User: How can a small helical binder grip a site that mixes greasy side chains with charges and exposed backbone? The target is an ADF-H domain-containing protein from Oomycota.

Target: MAEPHLKTAGVPKYIRPQEDVPTNAIAPTAEVAAAFKQLKMRRAHRFVLFKIDGAAINVDAAGPPTASFADFMHALPDSDCRYAVYDHEFLTADGRKSSKLFFVTWYFKMAYTHAKSTIRAVCDGALDVNANSKSEIEQAMGVSAGGNASDSDSDFDD

Starting minibinder: SERRRRIRIAIEQAEEALEMNQRGLRFLRNAEEASALSPETREARIRDTKEEIEEIERYIERLRAA

Advisor: It must cover the nonpolar patches while giving partners to the polar groups it buries. Initially, binder helix 1 lies against target F108, T113 and N130, while helix 2 meets target Y107, K109 and M110. All structures and binding changes here are computed, not measured. Each trial is compared with the reference, the best design so far.

User: Where does A10→E + R45→L stand against the starting design?

Advisor: Behind it in predicted binding, with no reliable pose. Binder A10 rests on target P22, and binder R45 hydrogen-bonds to the backbone of target D78 and N132. Leucine's side chain cannot make those bonds, though either swap could be responsible.

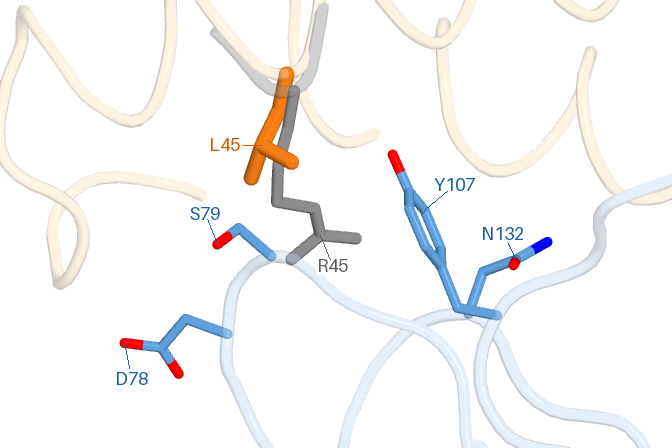
R45→L near target D78, S79, Y107 and N132, with the old side chain gray, the new orange and target residues blue. Throughout, dashed lines are the polar contacts of just the one model drawn; only those that persist from model to model count as bonds in the text.

User: Would E16→W make binding worse or better?

Advisor: Far better, as modelled. On helix 1, glutamate only grazes target N130. Tryptophan lies against target E3, F108, T113 and N130 in a shifted pose, its broad ring probably burying surface that glutamate leaves open. This becomes the reference.

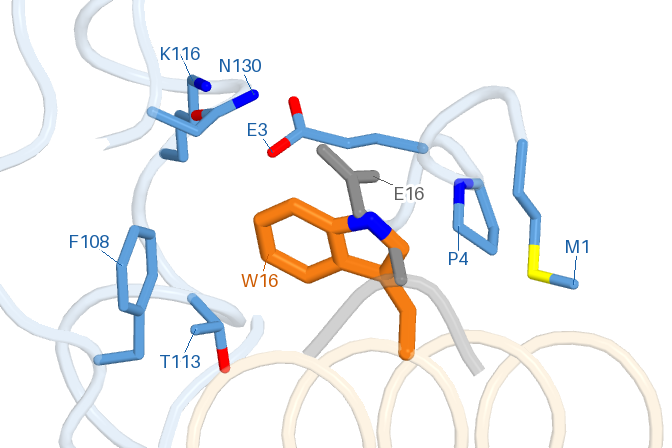
E16→W near target E3, F108, T113 and N130.

User: Is M20→G + L37→V expected to enhance or reduce affinity?

Advisor: Expected to reduce it sharply. Binder M20 covers target F108, and binder loop residue L37 touches target D78. The variant has no dependable pose; both swaps shrink contacting side chains, and glycine may also loosen helix 1.

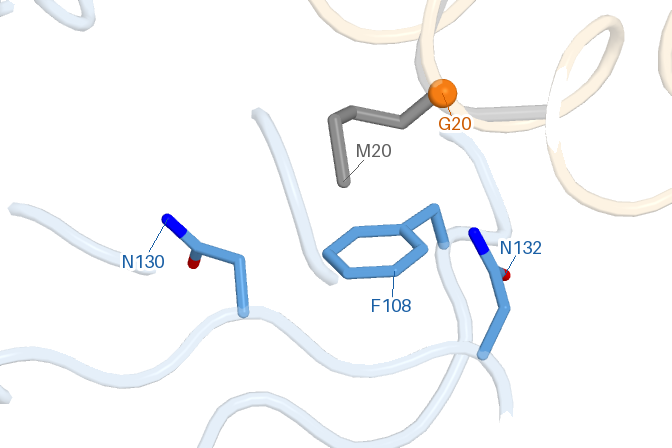
M20→G overlaid on the earlier pose, near target F108, N130 and N132.

User: Does A17→S + E52→S make a weaker binder?

Advisor: Yes, much weaker in prediction. Binder S17 adds a hydrogen bond to target T113. On helix 2, however, E52 lies along target K109 and hydrogen-bonds to the M110 backbone, and serine hardly reaches either. That loss may outweigh the contacts gained as the pose shifts.

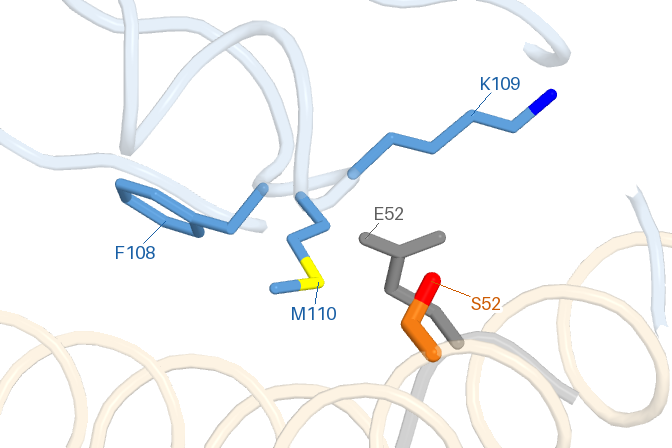
E52→S near target F108, K109 and M110.

User: Is E52→N + L63→G a downgrade?

Advisor: Yes, a large predicted downgrade, without a trustworthy pose. Asparagine may be too short to keep glutamate's bond to the target M110 backbone. Binder L63 only brushes target I15 and P22, but glycine could destabilize helix 2.

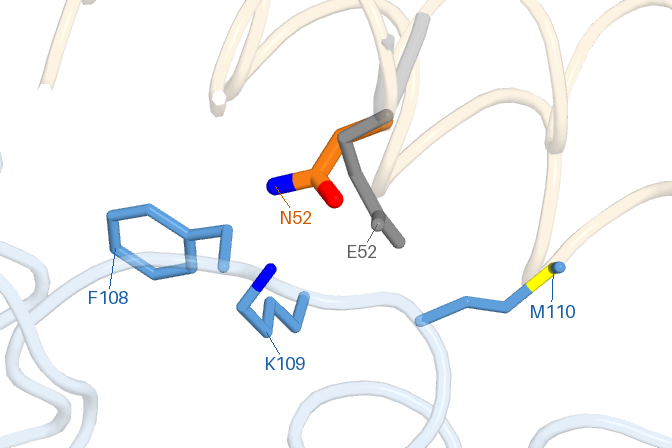
E52→N overlaid on the earlier pose, near target K109 and M110.

User: Does G24→L give a better or worse binder?

Advisor: A far worse one, as computed. Binder G24, on helix 1, just grazes target N132. Leucine may not fit there, though the variant's placement is too uncertain to tell.

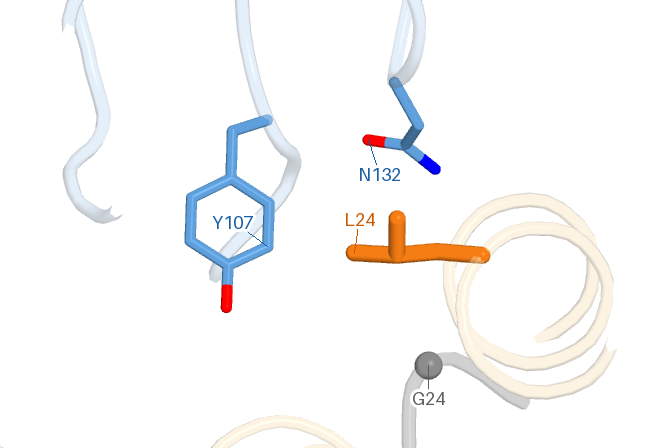
G24→L near target Y107 and N132.

User: Where does Q13→K + L63→K stand?

Advisor: Ahead of the reference in predicted binding. Both original residues make only glancing contact. In a shifted pose, binder K13 lies against target H114 and hydrogen-bonds to its backbone, while binder K63 forms a salt bridge with target D20. Binder A10 also gains a backbone bond to that histidine. Either lysine may help, and both carry forward.

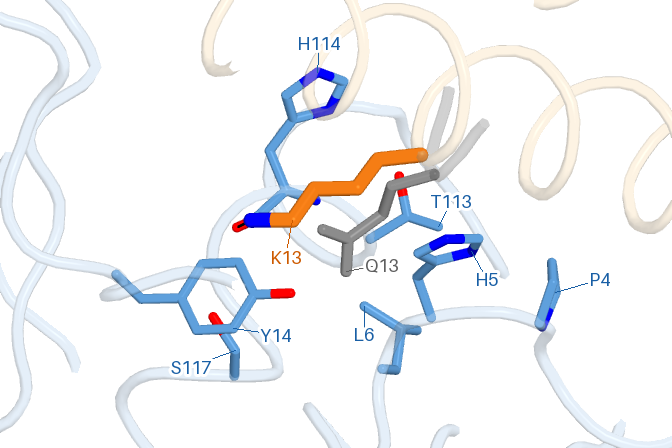
Q13→K near target H5, T113 and H114.

User: Would R5→I + I56→K worsen or improve binding?

Advisor: Worsen it greatly, by prediction, leaving no reliable pose. Binder R5 has no steady target contact, whereas I56 on helix 2 rests on target M110. Putting a charge against that nonpolar side chain is the likelier problem.

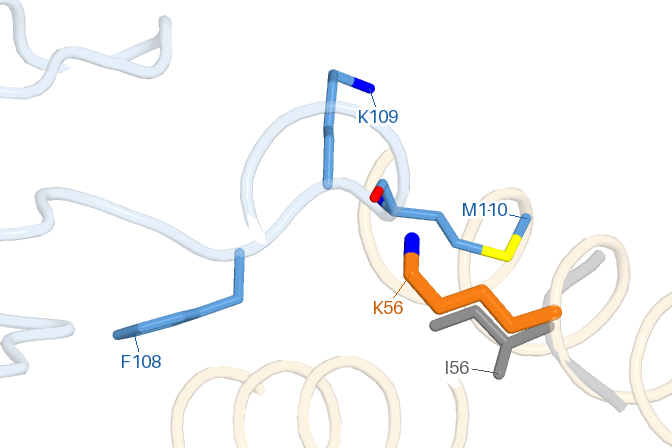
I56→K overlaid on the earlier pose, near target F108, K109 and M110.

User: Should I7→V + E55→Y enhance or reduce affinity?

Advisor: It is expected to enhance it. Binder position 7 loses only a faint touch on target D20. On helix 2, Y55 keeps glutamate's contact with target M110 and adds R16 and E19; the pose shifts, and binder D48 pairs with target K109. The ring's wider coverage plausibly explains the gain, although the swaps are not separated. Both join the reference.

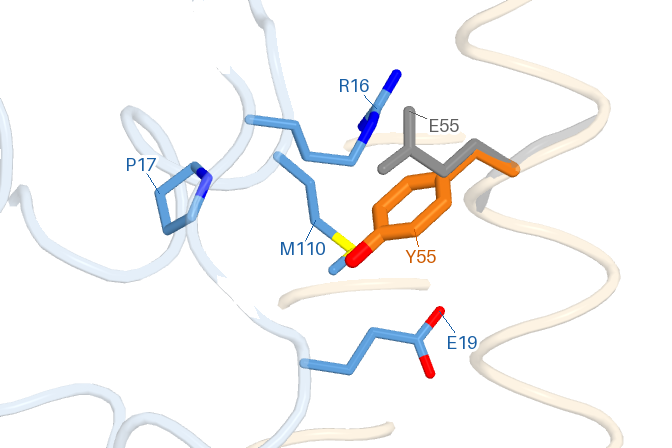
E55→Y in the new pose, near target R16, E19 and M110.

User: Does M20→I + R45→W weaken binding?

Advisor: Yes, modelled binding is far weaker, and placement is uncertain. Binder M20 fits against target F108 and N130, where branched isoleucine may sit poorly. Binder R45 hydrogen-bonds to target Y107 and the D78 backbone, an arrangement bulky tryptophan is unlikely to reproduce.

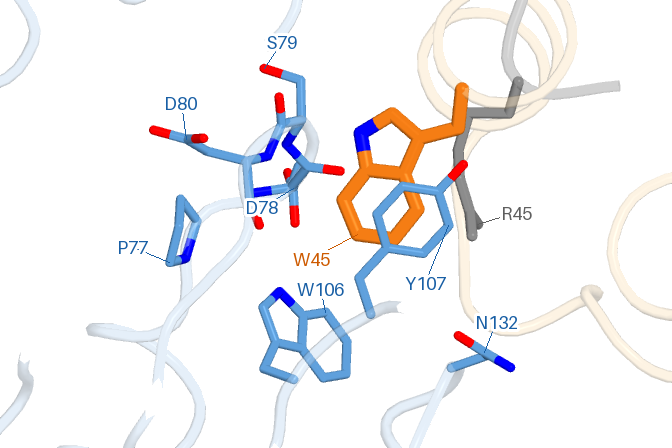
R45→W near target D78, S79 and Y107.

User: Does E52→Q count as a downgrade?

Advisor: Yes, a large one in prediction. Binder E52 now forms salt bridges with target R16 and K109 besides bonding to the M110 backbone. Glutamine keeps only the packing against K109, and the pose shifts, breaking binder D48's salt bridge too. Since the two side chains are similar in size, this lone swap suggests the negative charge matters.

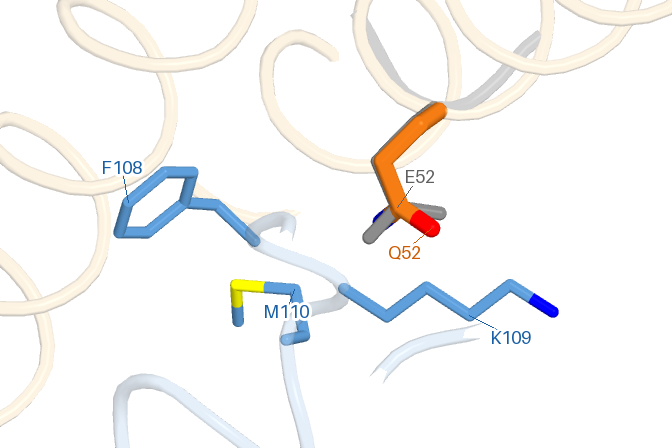
E52→Q in the new pose, near target K109 and M110.

User: Is the binder better or worse with R45→Y?

Advisor: Much worse, as predicted, with no credible pose. Tyrosine probably cannot match arginine's flexible reach and multiple hydrogen-bond donors between target D78 and Y107. Here no second swap shares the blame.

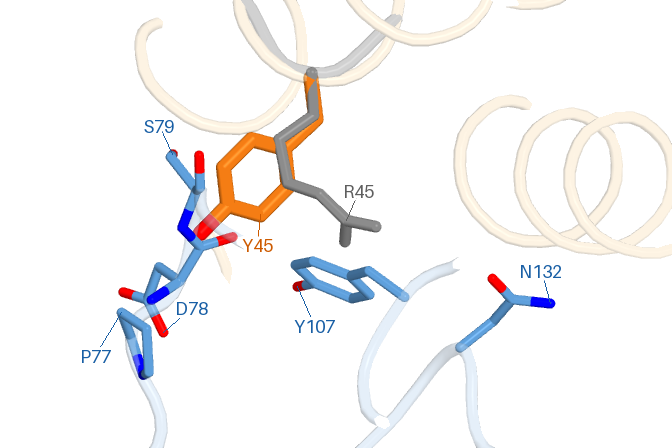
R45→Y overlaid on the earlier pose, near target D78, S79 and Y107.

User: How does N21→T + R45→A compare with the reference?

Advisor: Far behind in computed binding, and without a dependable pose. Binder N21, on helix 1, hydrogen-bonds to the target F108 backbone, which shorter threonine may miss. Alanine also removes the group that bonds to target D78 and Y107.

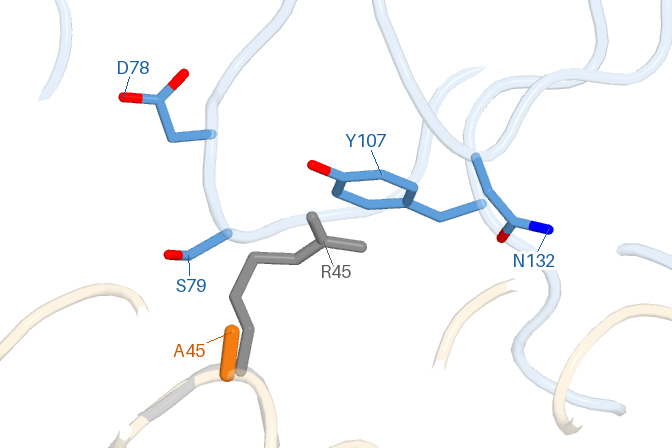
R45→A overlaid on the earlier pose, near target D78, S79 and Y107.

User: Would R45→K + I56→T bind worse or better?

Advisor: Far worse, in prediction. Yet lysine keeps the bonds to target D78 and Y107, and threonine still touches target M110. Packing against target S79 and Y107 disappears, as do binder L37's contact and binder D48's salt bridge. Arginine's flat end, isoleucine's greasiness or both may matter.

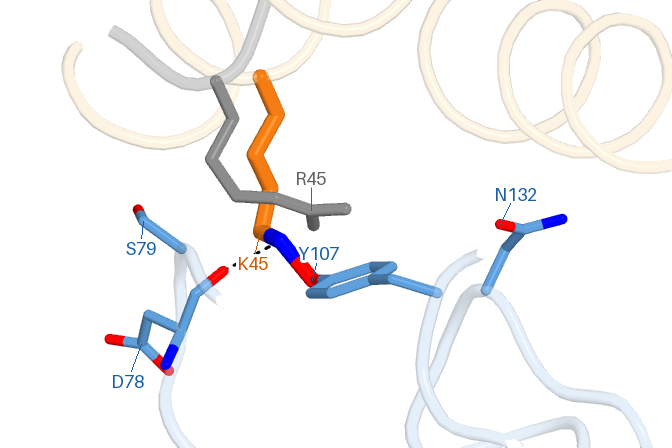
R45→K near target D78, S79 and Y107.

User: Is K13→E + I56→M likely to enhance or reduce affinity?

Advisor: It is expected to reduce it. Methionine still meets target M110, but binder E13 gives up target H114 and only skims T113. Binder A10's backbone bond and both salt bridges to target K109 also vanish. The charge reversal looks more suspect, but is not isolated.

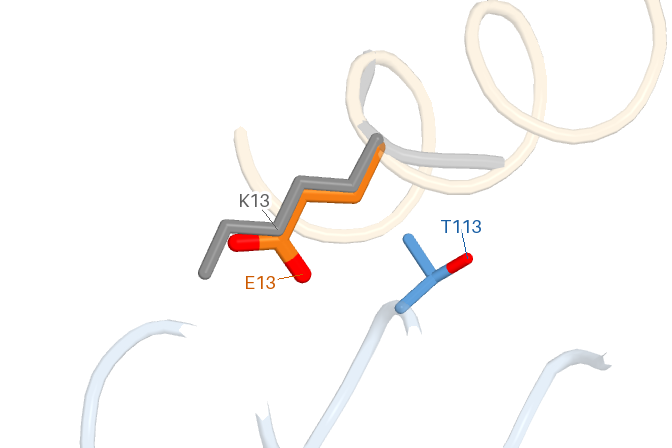
K13→E in the new pose, near target T113.

User: Is the binder weaker with K13→W + D48→Y?

Advisor: Yes, far weaker as modelled. Tryptophan spreads across target R16, P17, V21, T113 and H114 as the pose shifts. Tyrosine touches target K109 but cannot pair with its charge, and binder E52 and R62 lose their bridges to target K109 and E19, respectively. The added packing apparently fails to repay those losses.

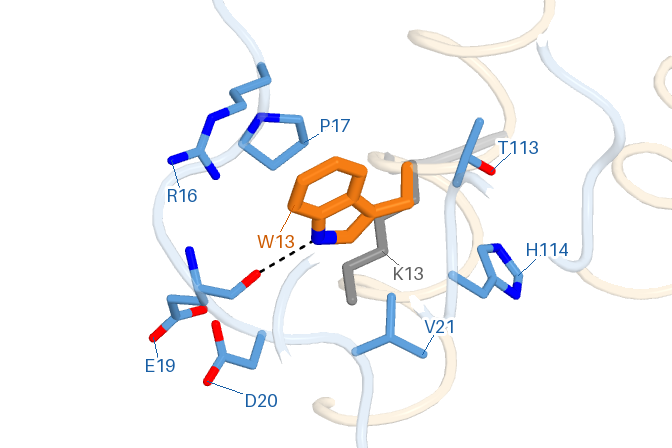
K13→W in the new pose, near target R16, P17, V21 and H114.

User: Is Y59→F a downgrade?

Advisor: No, essentially a lateral move in predicted binding. Either ring on helix 2 rests against target M110, suggesting that the hydroxyl adds little. The reference keeps tyrosine.

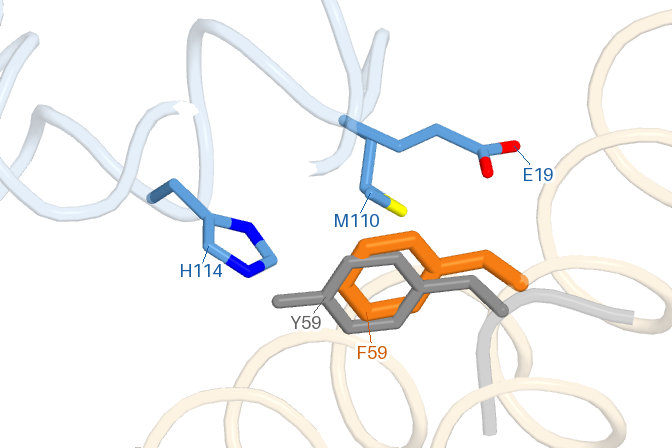
Y59→F near target E19, M110 and H114.

User: Which design is best overall?

Advisor: The one carrying I7→V + Q13→K + E16→W + E55→Y + L63→K. It is predicted to bind far better than the start, with a confidently modelled interface.

Final sequence: SERRRRVRIAIEKAEWALEMNQRGLRFLRNAEEASALSPETREARIRDTKEEIEYIERYIERKRAA

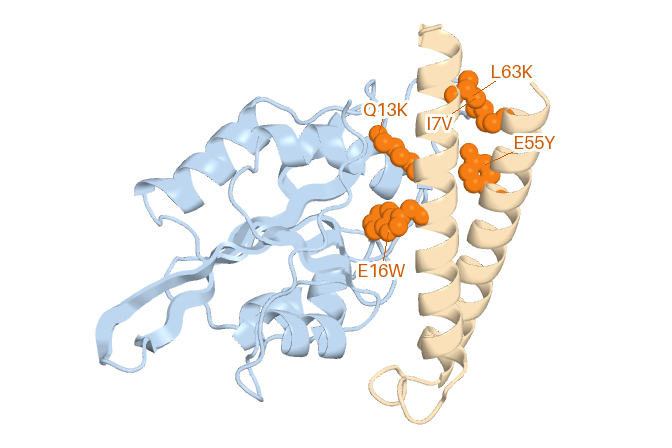
The final complex, with the target pale blue, the binder pale orange and side chains that differ from the start as orange spheres.

User: What does this target want from a binder?

Advisor: On binder helix 1, the predictions favor tryptophan at 16 over target F108, T113 and N130, the only gain traced to a single swap. Paired swaps also support lysine at 13 beside target H114, flexible methionine at 20, and asparagine at 21 for the target F108 backbone.

On helix 2, they favor arginine at 45 for target D78 and Y107, and acidic side chains at 52 and probably 48 for target K109. Around target M110, they favor nonpolar surface: tyrosine at binder position 55, isoleucine at 56, and either tyrosine or phenylalanine at 59.

They argue against bulk at binder position 24, neutralizing 52 or replacing arginine 45, and less directly against glycine at 20, negative charge at 13 or polar side chains at 56. New packing appears to pay when the existing salt bridges and backbone hydrogen bonds survive.